Point mutations in a nanobody designed against an alpha-D-phosphohexomutase C-terminal domain-containing protein

The target was an alpha-D-phosphohexomutase C-terminal domain-containing protein from Prevotellaceae.

Target sequence: MALFLTGLAKKKCKVSELRATFPNYTIAKNRIDLTPDTDIDAILHNIKDIYANDSNATVNDIDGVKIDFPDSWVHLRKSNTEPIIRVYSEAATIEQADALAKKITDIVN

Starting nanobody, numbered sequentially rather than by an antibody scheme: EVQLVESGGGLVQTGDSLRLSCAASGSLSGLNYMAWFRQAPGKQRELVARVFSQGKAFYADFAKVRFTISRDTAKQTVYLQMSSLRPEDTAVYYCAVLLDLERYWGQGTQVTVSS

Predicted complex (target, then binder):
């Protein structure tokens, strides 16, 4: 008799492993490193224009560029002191949030 | 600083409707979204619905048909209209607001659906 519960009883989950999978909707924090002579405002403008034509996206450019999707969002802000773009995102899982950030980063690089 | 006060929970029967309200005090400057989450006994907290600052709403699959999120901007209040309630909807329902990168939670309101 192959019992599903017997299989689970043989492999105890550690408390740390349960805690590691516990929080969803954690904000992912990423960055895009650029050269000091890069026009960051032009990059943000280009990203805005790409998603302004996407019927699944809503774009807000009041503070950098924020793009809302049905089940996720990403927000890009320029750094005042470094040649970087800070990329914040949220989706159902942290892995999905990081994937969204990578999609945006790939546009720039 | 934002404080959130939920109301409208209670004990209802299968098939009933309920409207939850969450009033926010304080400034909503920098609002990303207002949302409802729920946590059933022994389960992880899960998103029910959220409405972004520009008005676009998202619903979890279980909520798409039976629940509606809405916002009264003048009252800084978010609502969750729940219809055709089932025993599996029994949970503590939490209001959440994301301002910039900080999420604020209400204390929760209990919804109990009896058979």
């Amino acid at each position: 008799m192959a019992l599903f519960l017997t299989g689970l009883a043989k492999k105890k989950c550690k408390v740390s492993e349960l805690r590691a999978t516990f929080p969803n909707y954690t904000i992912a924090k990423n960055r895009i490193d650029l050269t000091p002579d890069t026009d960051i405002d032009a990059i943000l403008h280009n990203i805005k224009d790409i998603y302004a034509n996407d019927s699944n996206a809503t774009v807000n450019d009041i503070d950098g560029v924020k793009i809302d999707f049905p089940d996720s969002w990403v927000h890009l802000r320029k750094s005042n002191t470094e040649p970087i773009i800070r990329v914040y995102s949220e989706a159902a899982t942290i892995e999905q949030a990081d994937a969204l950030a990578k999609k945006i980063t790939d546009i720039v690089n | 600083e934002v404080q959130l006060v939920e109301s409208g929970g209670g004990l209802v029967q299968t098939g009933d409707s309920l409207r939850l309200s969450c009033a926010a005090s304080g400034s909503l400057s920098g609002l990303n979204y207002m949302a409802w989450f729920r946590q059933a006994p022994g389960k992880q907290r899960e998103l029910v619905a959220r409405v972004f600052s520009q008005g676009k709403a998202f619903y979890a699959d279980f909520a798409k048909v039976r629940f509606t999120i809405s916002r009264d901007t003048a009252k800084q209040t978010v609502y969750l209209q729940m219809s055709s309630l089932r025993p599996e909807d029994t949970a503590v329902y939490y209001c959440a607001v994301l301002l910039d990168l900080e999420r604020y939670w209400g204390q929760g309101t209990q919804v109990t659906v009896s058979s």

All structures and binding effects described here were computed, and only experiments could confirm them.

Once phenylalanine 52 to asparagine was introduced in CDR2, the predicted interaction between the nanobody and the target strengthened. Phe52 had packed against target Asp68 and Trp73, whereas Asn52 formed a hydrogen bond to Asp68. Nanobody Arg50 also gained a salt bridge to Asp68 and a hydrogen bond to the backbone of target Phe69, although it came close to the like-charged target Lys66. A small amide probably suited the carboxylate better than an aromatic ring did. This mutant became the parent sequence for the next mutations.

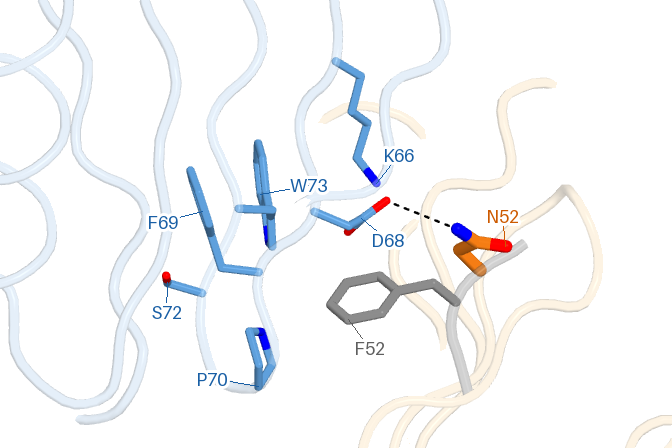
Phenylalanine 52 to asparagine, with the old side chain in gray, the new one in orange and target residues, including Asp68 and Trp73, in blue. Each close-up shows one of several predicted models, with close polar atoms joined by dashes; the text goes by what most predictions agree on, which may be fewer bonds.

Relative to the parent sequence, leucine 101 to serine in CDR3 greatly weakened the predicted association. Leu101 had rested on target Ile27 and Tyr88, and the mutant could not be placed on the target with confidence. A short, polar side chain was probably unable to cover this hydrophobic patch. Leucine was retained.

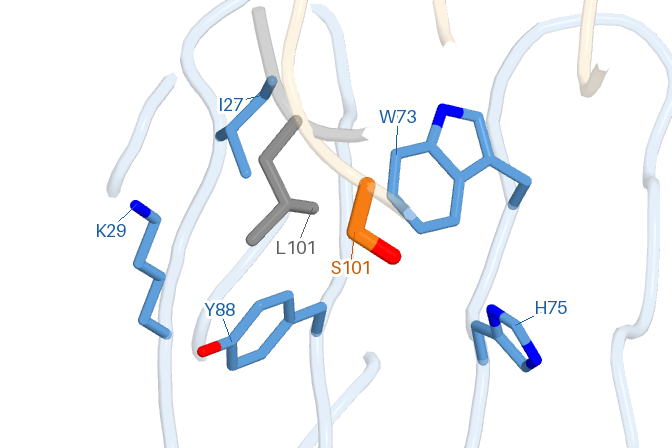
Leucine 101 to serine, shown with target Ile27 and Tyr88.

Introduced into CDR3, leucine 98 to methionine was a major setback for predicted binding. Leu98 had packed against target Ile27 and Trp73, but no reliable complex emerged with methionine. Both residues are hydrophobic, so the site may have depended on the compact, branched shape of leucine, which was kept.

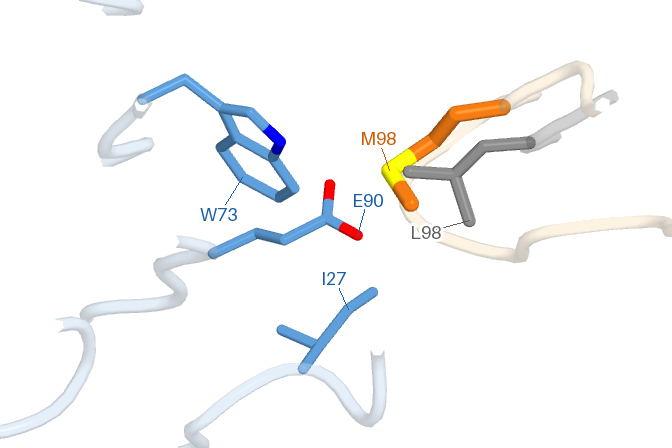
Leucine 98 to methionine, beside target Ile27 and Trp73.

With arginine 103 to lysine in CDR3, the modelled interaction weakened. Lysine preserved the salt bridge to target Glu90 and the hydrogen bond to the backbone of target Tyr25, but lost the packing that arginine had made on Tyr25. Nanobody Asn32 also lost its hydrogen bond to target Lys66, and nanobody Leu101 its contact with target Ile27, while Leu47, Arg50 and Phe58 of the nanobody made new contacts. Positive charge alone appeared insufficient, perhaps because the flat guanidinium group offers more packing surface. Arginine was retained.

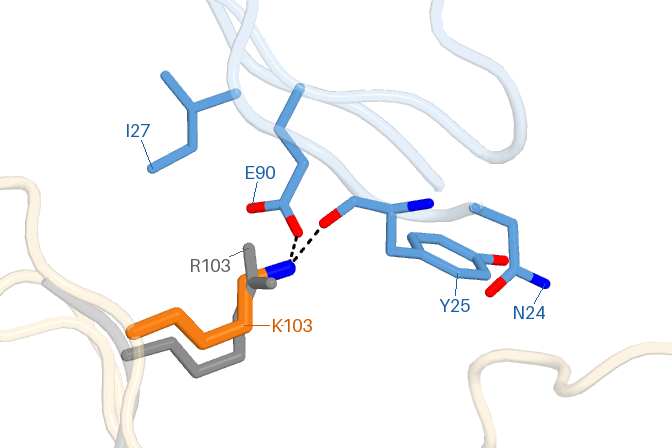
Arginine 103 to lysine, with target Tyr25 and Glu90.

Compared with the parent sequence, leucine 101 to arginine sharply reduced the expected association. The leucine had contacted target Ile27 and Tyr88, whereas the mutant yielded no trustworthy binding position. A long, charged side chain probably matched this patch poorly, particularly with target Lys29 and Arg77 nearby. The mutation was discarded.

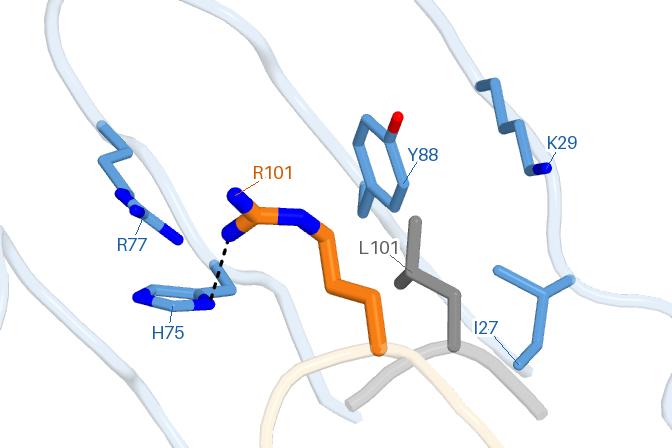
Leucine 101 to arginine, among target Ile27, Lys29, Arg77 and Tyr88.

In CDR2, phenylalanine 58 to tyrosine was a large setback for computed binding. In the parent sequence, the ring lay against target Asp68, Phe69 and Pro70, where a strand runs into a loop. The added hydroxyl may have lacked room or a bonding partner, but the mutant complex was too uncertain to show this. Phenylalanine stayed.

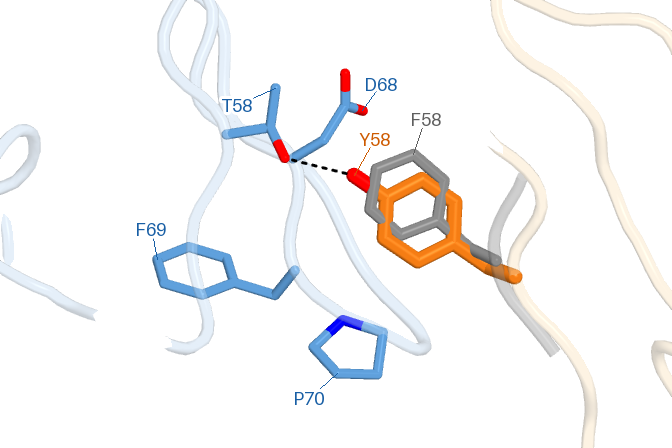
Phenylalanine 58 to tyrosine, next to target Asp68, Phe69 and Pro70.

Once asparagine 52 to threonine was introduced, the predicted interaction weakened severely. Asn52 had formed a hydrogen bond to target Asp68, and no dependable arrangement was found with threonine. Its hydroxyl can also donate a hydrogen bond, but sits closer to the backbone and may not have reached the carboxylate. Asparagine was kept.

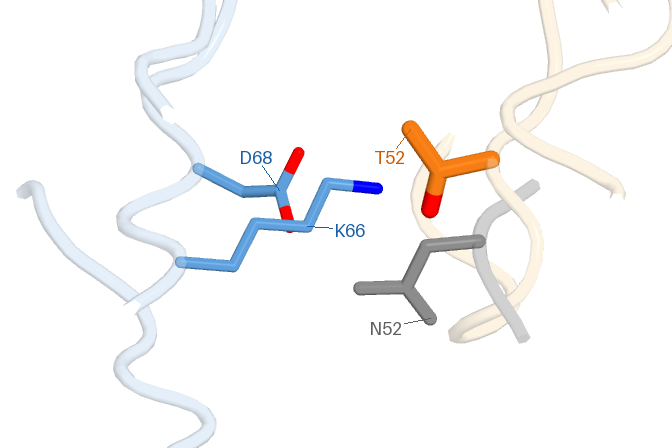
Asparagine 52 to threonine, with target Lys66 and Asp68.

Relative to the parent sequence, arginine 50 to lysine in CDR2 greatly weakened the modelled association. Arg50 had combined a salt bridge to target Asp68 with hydrogen bonds to the backbone of target Phe69 and Ser72. The mutant had no well-defined position on the target. Lysine carries the same charge, but its single amino group probably could not span these partners, and it was not adopted.

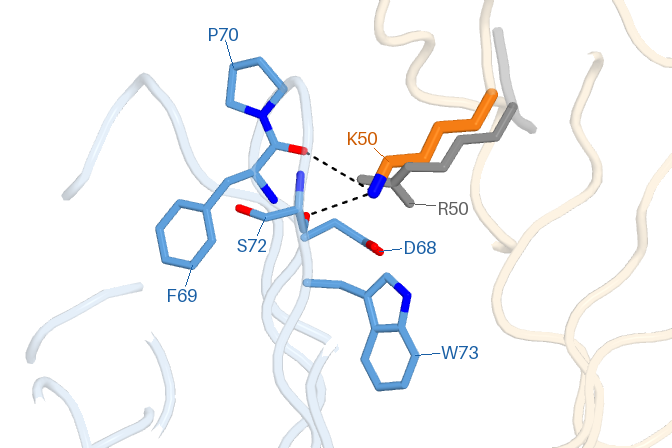
Arginine 50 to lysine, near target Asp68, Phe69 and Ser72.

Introduced into CDR3, leucine 101 to isoleucine was an improvement for predicted binding. Isoleucine packed on target Ile27 and Tyr88, as leucine had. Elsewhere, nanobody Arg50 gained a hydrogen bond to the backbone of target Pro70 and was no longer close to the positive charge of target Lys66. The local contacts did not explain the gain, although the different branching may have seated the nanobody more favorably. This mutant, which also carried Asn52, became the parent sequence.

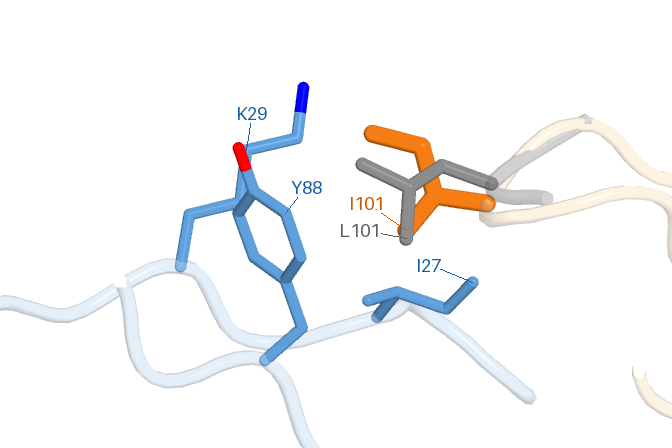
Leucine 101 to isoleucine, with target Ile27, Lys29 and Tyr88.

After tyrosine 33 to histidine was introduced in CDR1, the computed interaction weakened markedly. Tyr33 had packed against target Trp73 while forming a hydrogen bond to target Glu90. The mutant gave no credible complex, possibly because the shorter imidazole could not serve both partners at once. Tyrosine was retained.

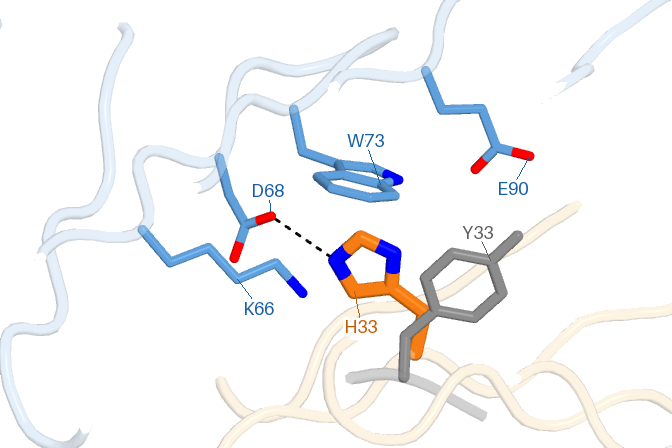
Tyrosine 33 to histidine, beside target Trp73 and Glu90.

Compared with the parent sequence, phenylalanine 58 to glycine weakened the predicted association. Packing on target Asp68, Phe69 and Pro70 shrank to a marginal contact with Pro70, and nanobody Asn32 lost contact with target Trp73. Nanobody Leu47 and Arg50 gained packing on target Asp71, and Arg50 also on target Ser72, which may have partly offset the missing ring. The parent sequence was unchanged.

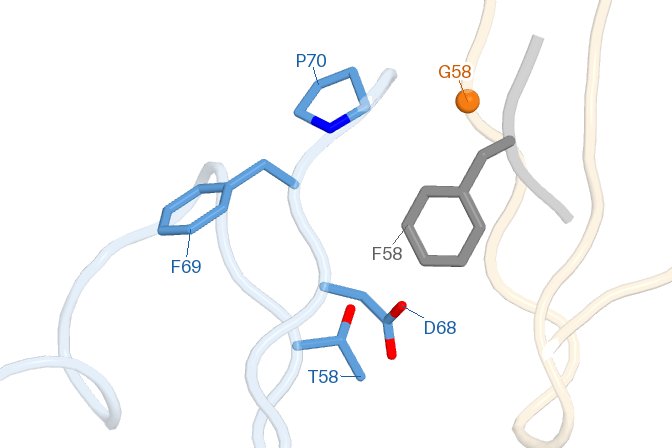
Phenylalanine 58 to glycine, with target Asp68, Phe69 and Pro70.

In CDR1, tyrosine 33 to threonine was a severe setback for expected binding. The mutation removed the ring that had met target Trp73 and the hydroxyl that had reached target Glu90, and the resulting complex could not be modelled reliably. Together with the histidine mutant, this suggested that a polar group needed the length of tyrosine to be useful here. The mutation was dropped.

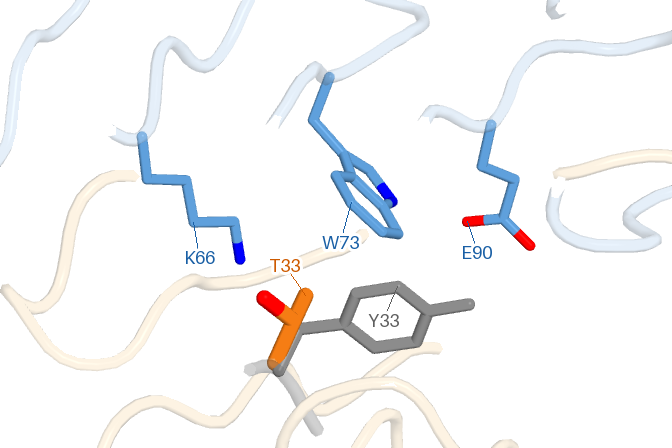
Tyrosine 33 to threonine, near target Lys66, Trp73 and Glu90.

Once phenylalanine 58 to leucine was introduced, the modelled interaction weakened greatly. Leucine still packed on target Pro70, but no longer on Asp68 or Phe69. Nanobody Asn52 and Arg50 lost their hydrogen bonds to target Asp68 and the Pro70 backbone, respectively, and nanobody Asn32 left target Trp73. The disturbed polar network may explain why leucine fared worse than glycine, which spared those bonds. Phenylalanine was kept.

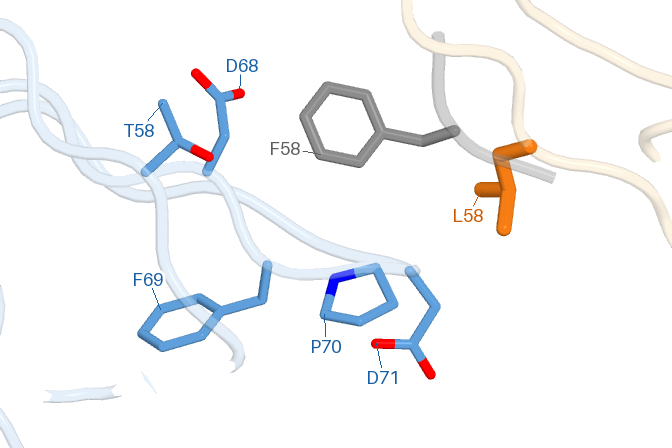
Phenylalanine 58 to leucine, alongside target Asp68, Phe69 and Pro70.

Relative to the parent sequence, isoleucine 101 to alanine greatly reduced the predicted association. Alanine remained against target Tyr88 but no longer reached target Ile27. A nonpolar side chain apparently also needed enough bulk to bridge these residues, and isoleucine was retained.

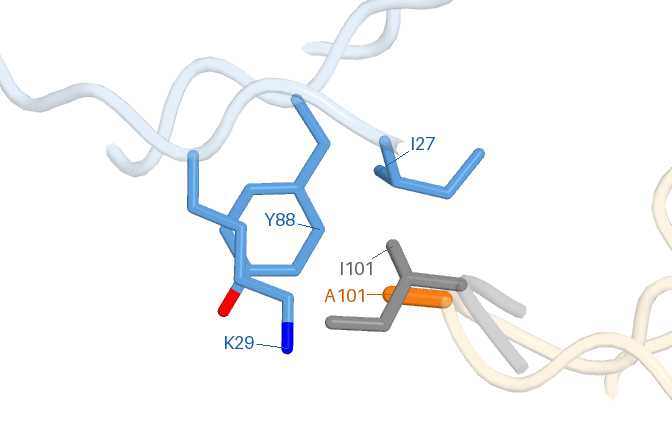
Isoleucine 101 to alanine, with target Ile27 and Tyr88.

Introduced into CDR3, arginine 103 to asparagine was a major setback for computed binding. The contacts with target Tyr25 and Glu90 disappeared, and the nanobody adopted a different position, in which Asn103 formed hydrogen bonds to target Asp106 and the backbone of target Lys103. Lysine had preserved the Glu90 salt bridge without such a move, so a long, positive side chain probably helped to fix the orientation. Arginine stayed.

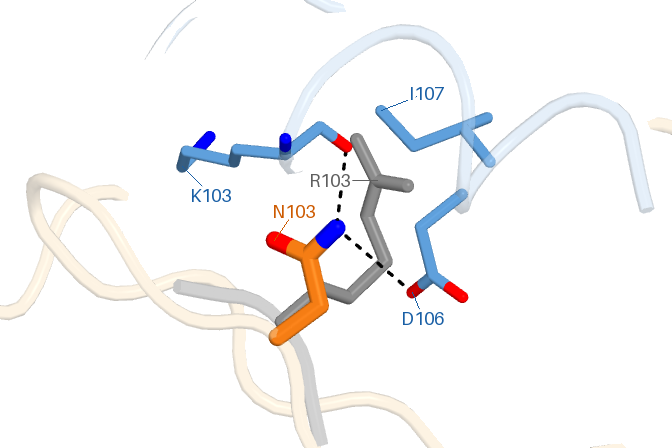
Arginine 103 to asparagine, with the old nanobody superimposed on the new position near target Lys103, Asp106 and Ile107.

With phenylalanine 58 to arginine, the predicted interaction weakened sharply. Arginine packed on target Pro70 and formed hydrogen bonds to target Thr58 and the Asp68 backbone, but gave up the packing on Asp68 and Phe69. Nanobody Leu47 lost a backbone hydrogen bond to target Tyr25, and nanobody Arg50 lost its bond to the Pro70 backbone. The new polar contacts apparently did not make up for these losses, and the mutation was discarded.

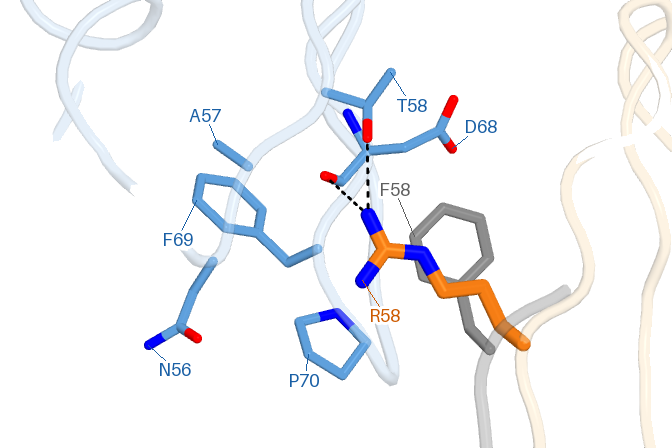
Phenylalanine 58 to arginine, among target Thr58, Asp68, Phe69 and Pro70.

Compared with the parent sequence, isoleucine 101 to phenylalanine greatly weakened the expected association. The ring kept contact with target Tyr88 and extended to target Trp73, His75 and Arg77, but left target Ile27. Nanobody Asn32 also lost its packing on Trp73. As with alanine, the loss of Ile27 accompanied the decline, suggesting that fit mattered more than wider contact. Isoleucine was kept.

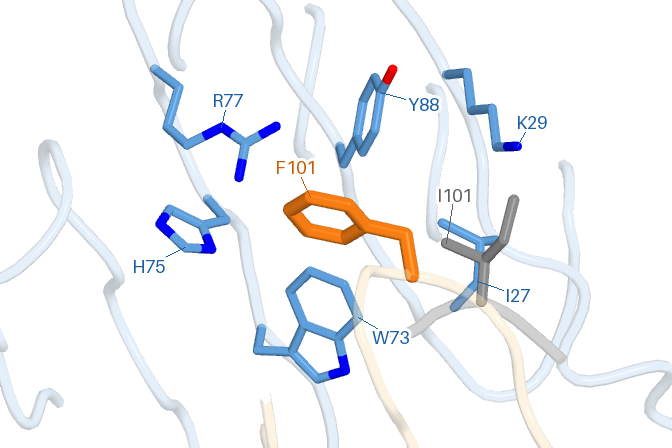
Isoleucine 101 to phenylalanine, with target Ile27, Trp73, His75, Arg77 and Tyr88.

In CDR3, leucine 98 to glycine was a large setback for predicted binding. The side chain that had packed on target Ile27 and Trp73 was removed, and no convincing complex was obtained. Glycine probably left a gap and may have loosened the loop. Like methionine, it did not reproduce the shape of leucine, which was retained.

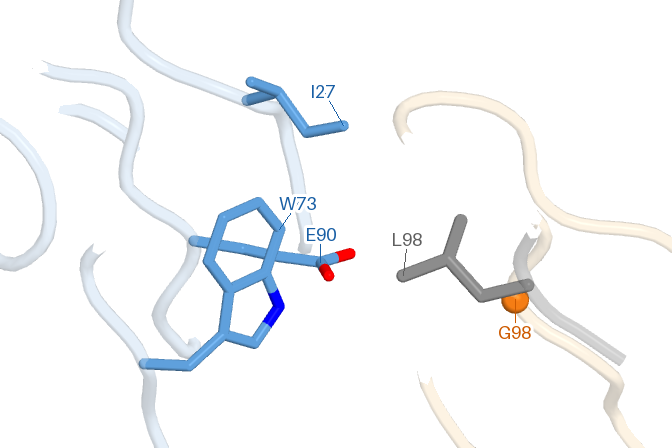
Leucine 98 to glycine, near target Ile27 and Trp73.

The best design overall combined phenylalanine 52 to asparagine with leucine 101 to isoleucine. It was predicted to bind far better than the starting nanobody, with moderate confidence in the modelled interface.

Final nanobody sequence: EVQLVESGGGLVQTGDSLRLSCAASGSLSGLNYMAWFRQAPGKQRELVARVNSQGKAFYADFAKVRFTISRDTAKQTVYLQMSSLRPEDTAVYYCAVLLDIERYWGQGTQVTVSS

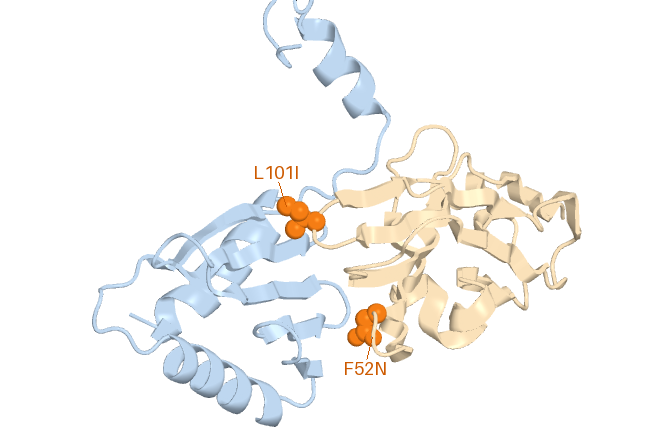
The whole final complex, with the target in pale blue, the nanobody in pale orange and the side chains of Asn52 and Ile101 as orange spheres.

The predictions favored closely fitted, branched hydrophobic side chains around target Ile27: leucine at nanobody position 98, which also met target Trp73, and isoleucine at position 101, which also met target Tyr88. Around target Asp68 and the following turn, they favored arginine at position 50 for charge pairing and backbone hydrogen bonds, asparagine at 52 as a hydrogen-bond donor, and phenylalanine at 58 for packing. Target Glu90 was best served by tyrosine at position 33 and arginine at 103, which also packed on target Trp73 and Tyr25, respectively. Other contacts, including nanobody Asp100 with target Arg77 and framework Phe37 and Leu47 with target Tyr25, were not tested by mutation.

The predictions argued against small, charged or aromatic side chains at position 101, against shortening the side chain at 33, 98 or 103, and against every replacement tried at 58. Even conservative exchanges were disfavored, including arginine to lysine at 50 or 103 and leucine to methionine at 98. This target therefore appeared to require the right side-chain shape and reach as well as matching charge and hydrophobicity.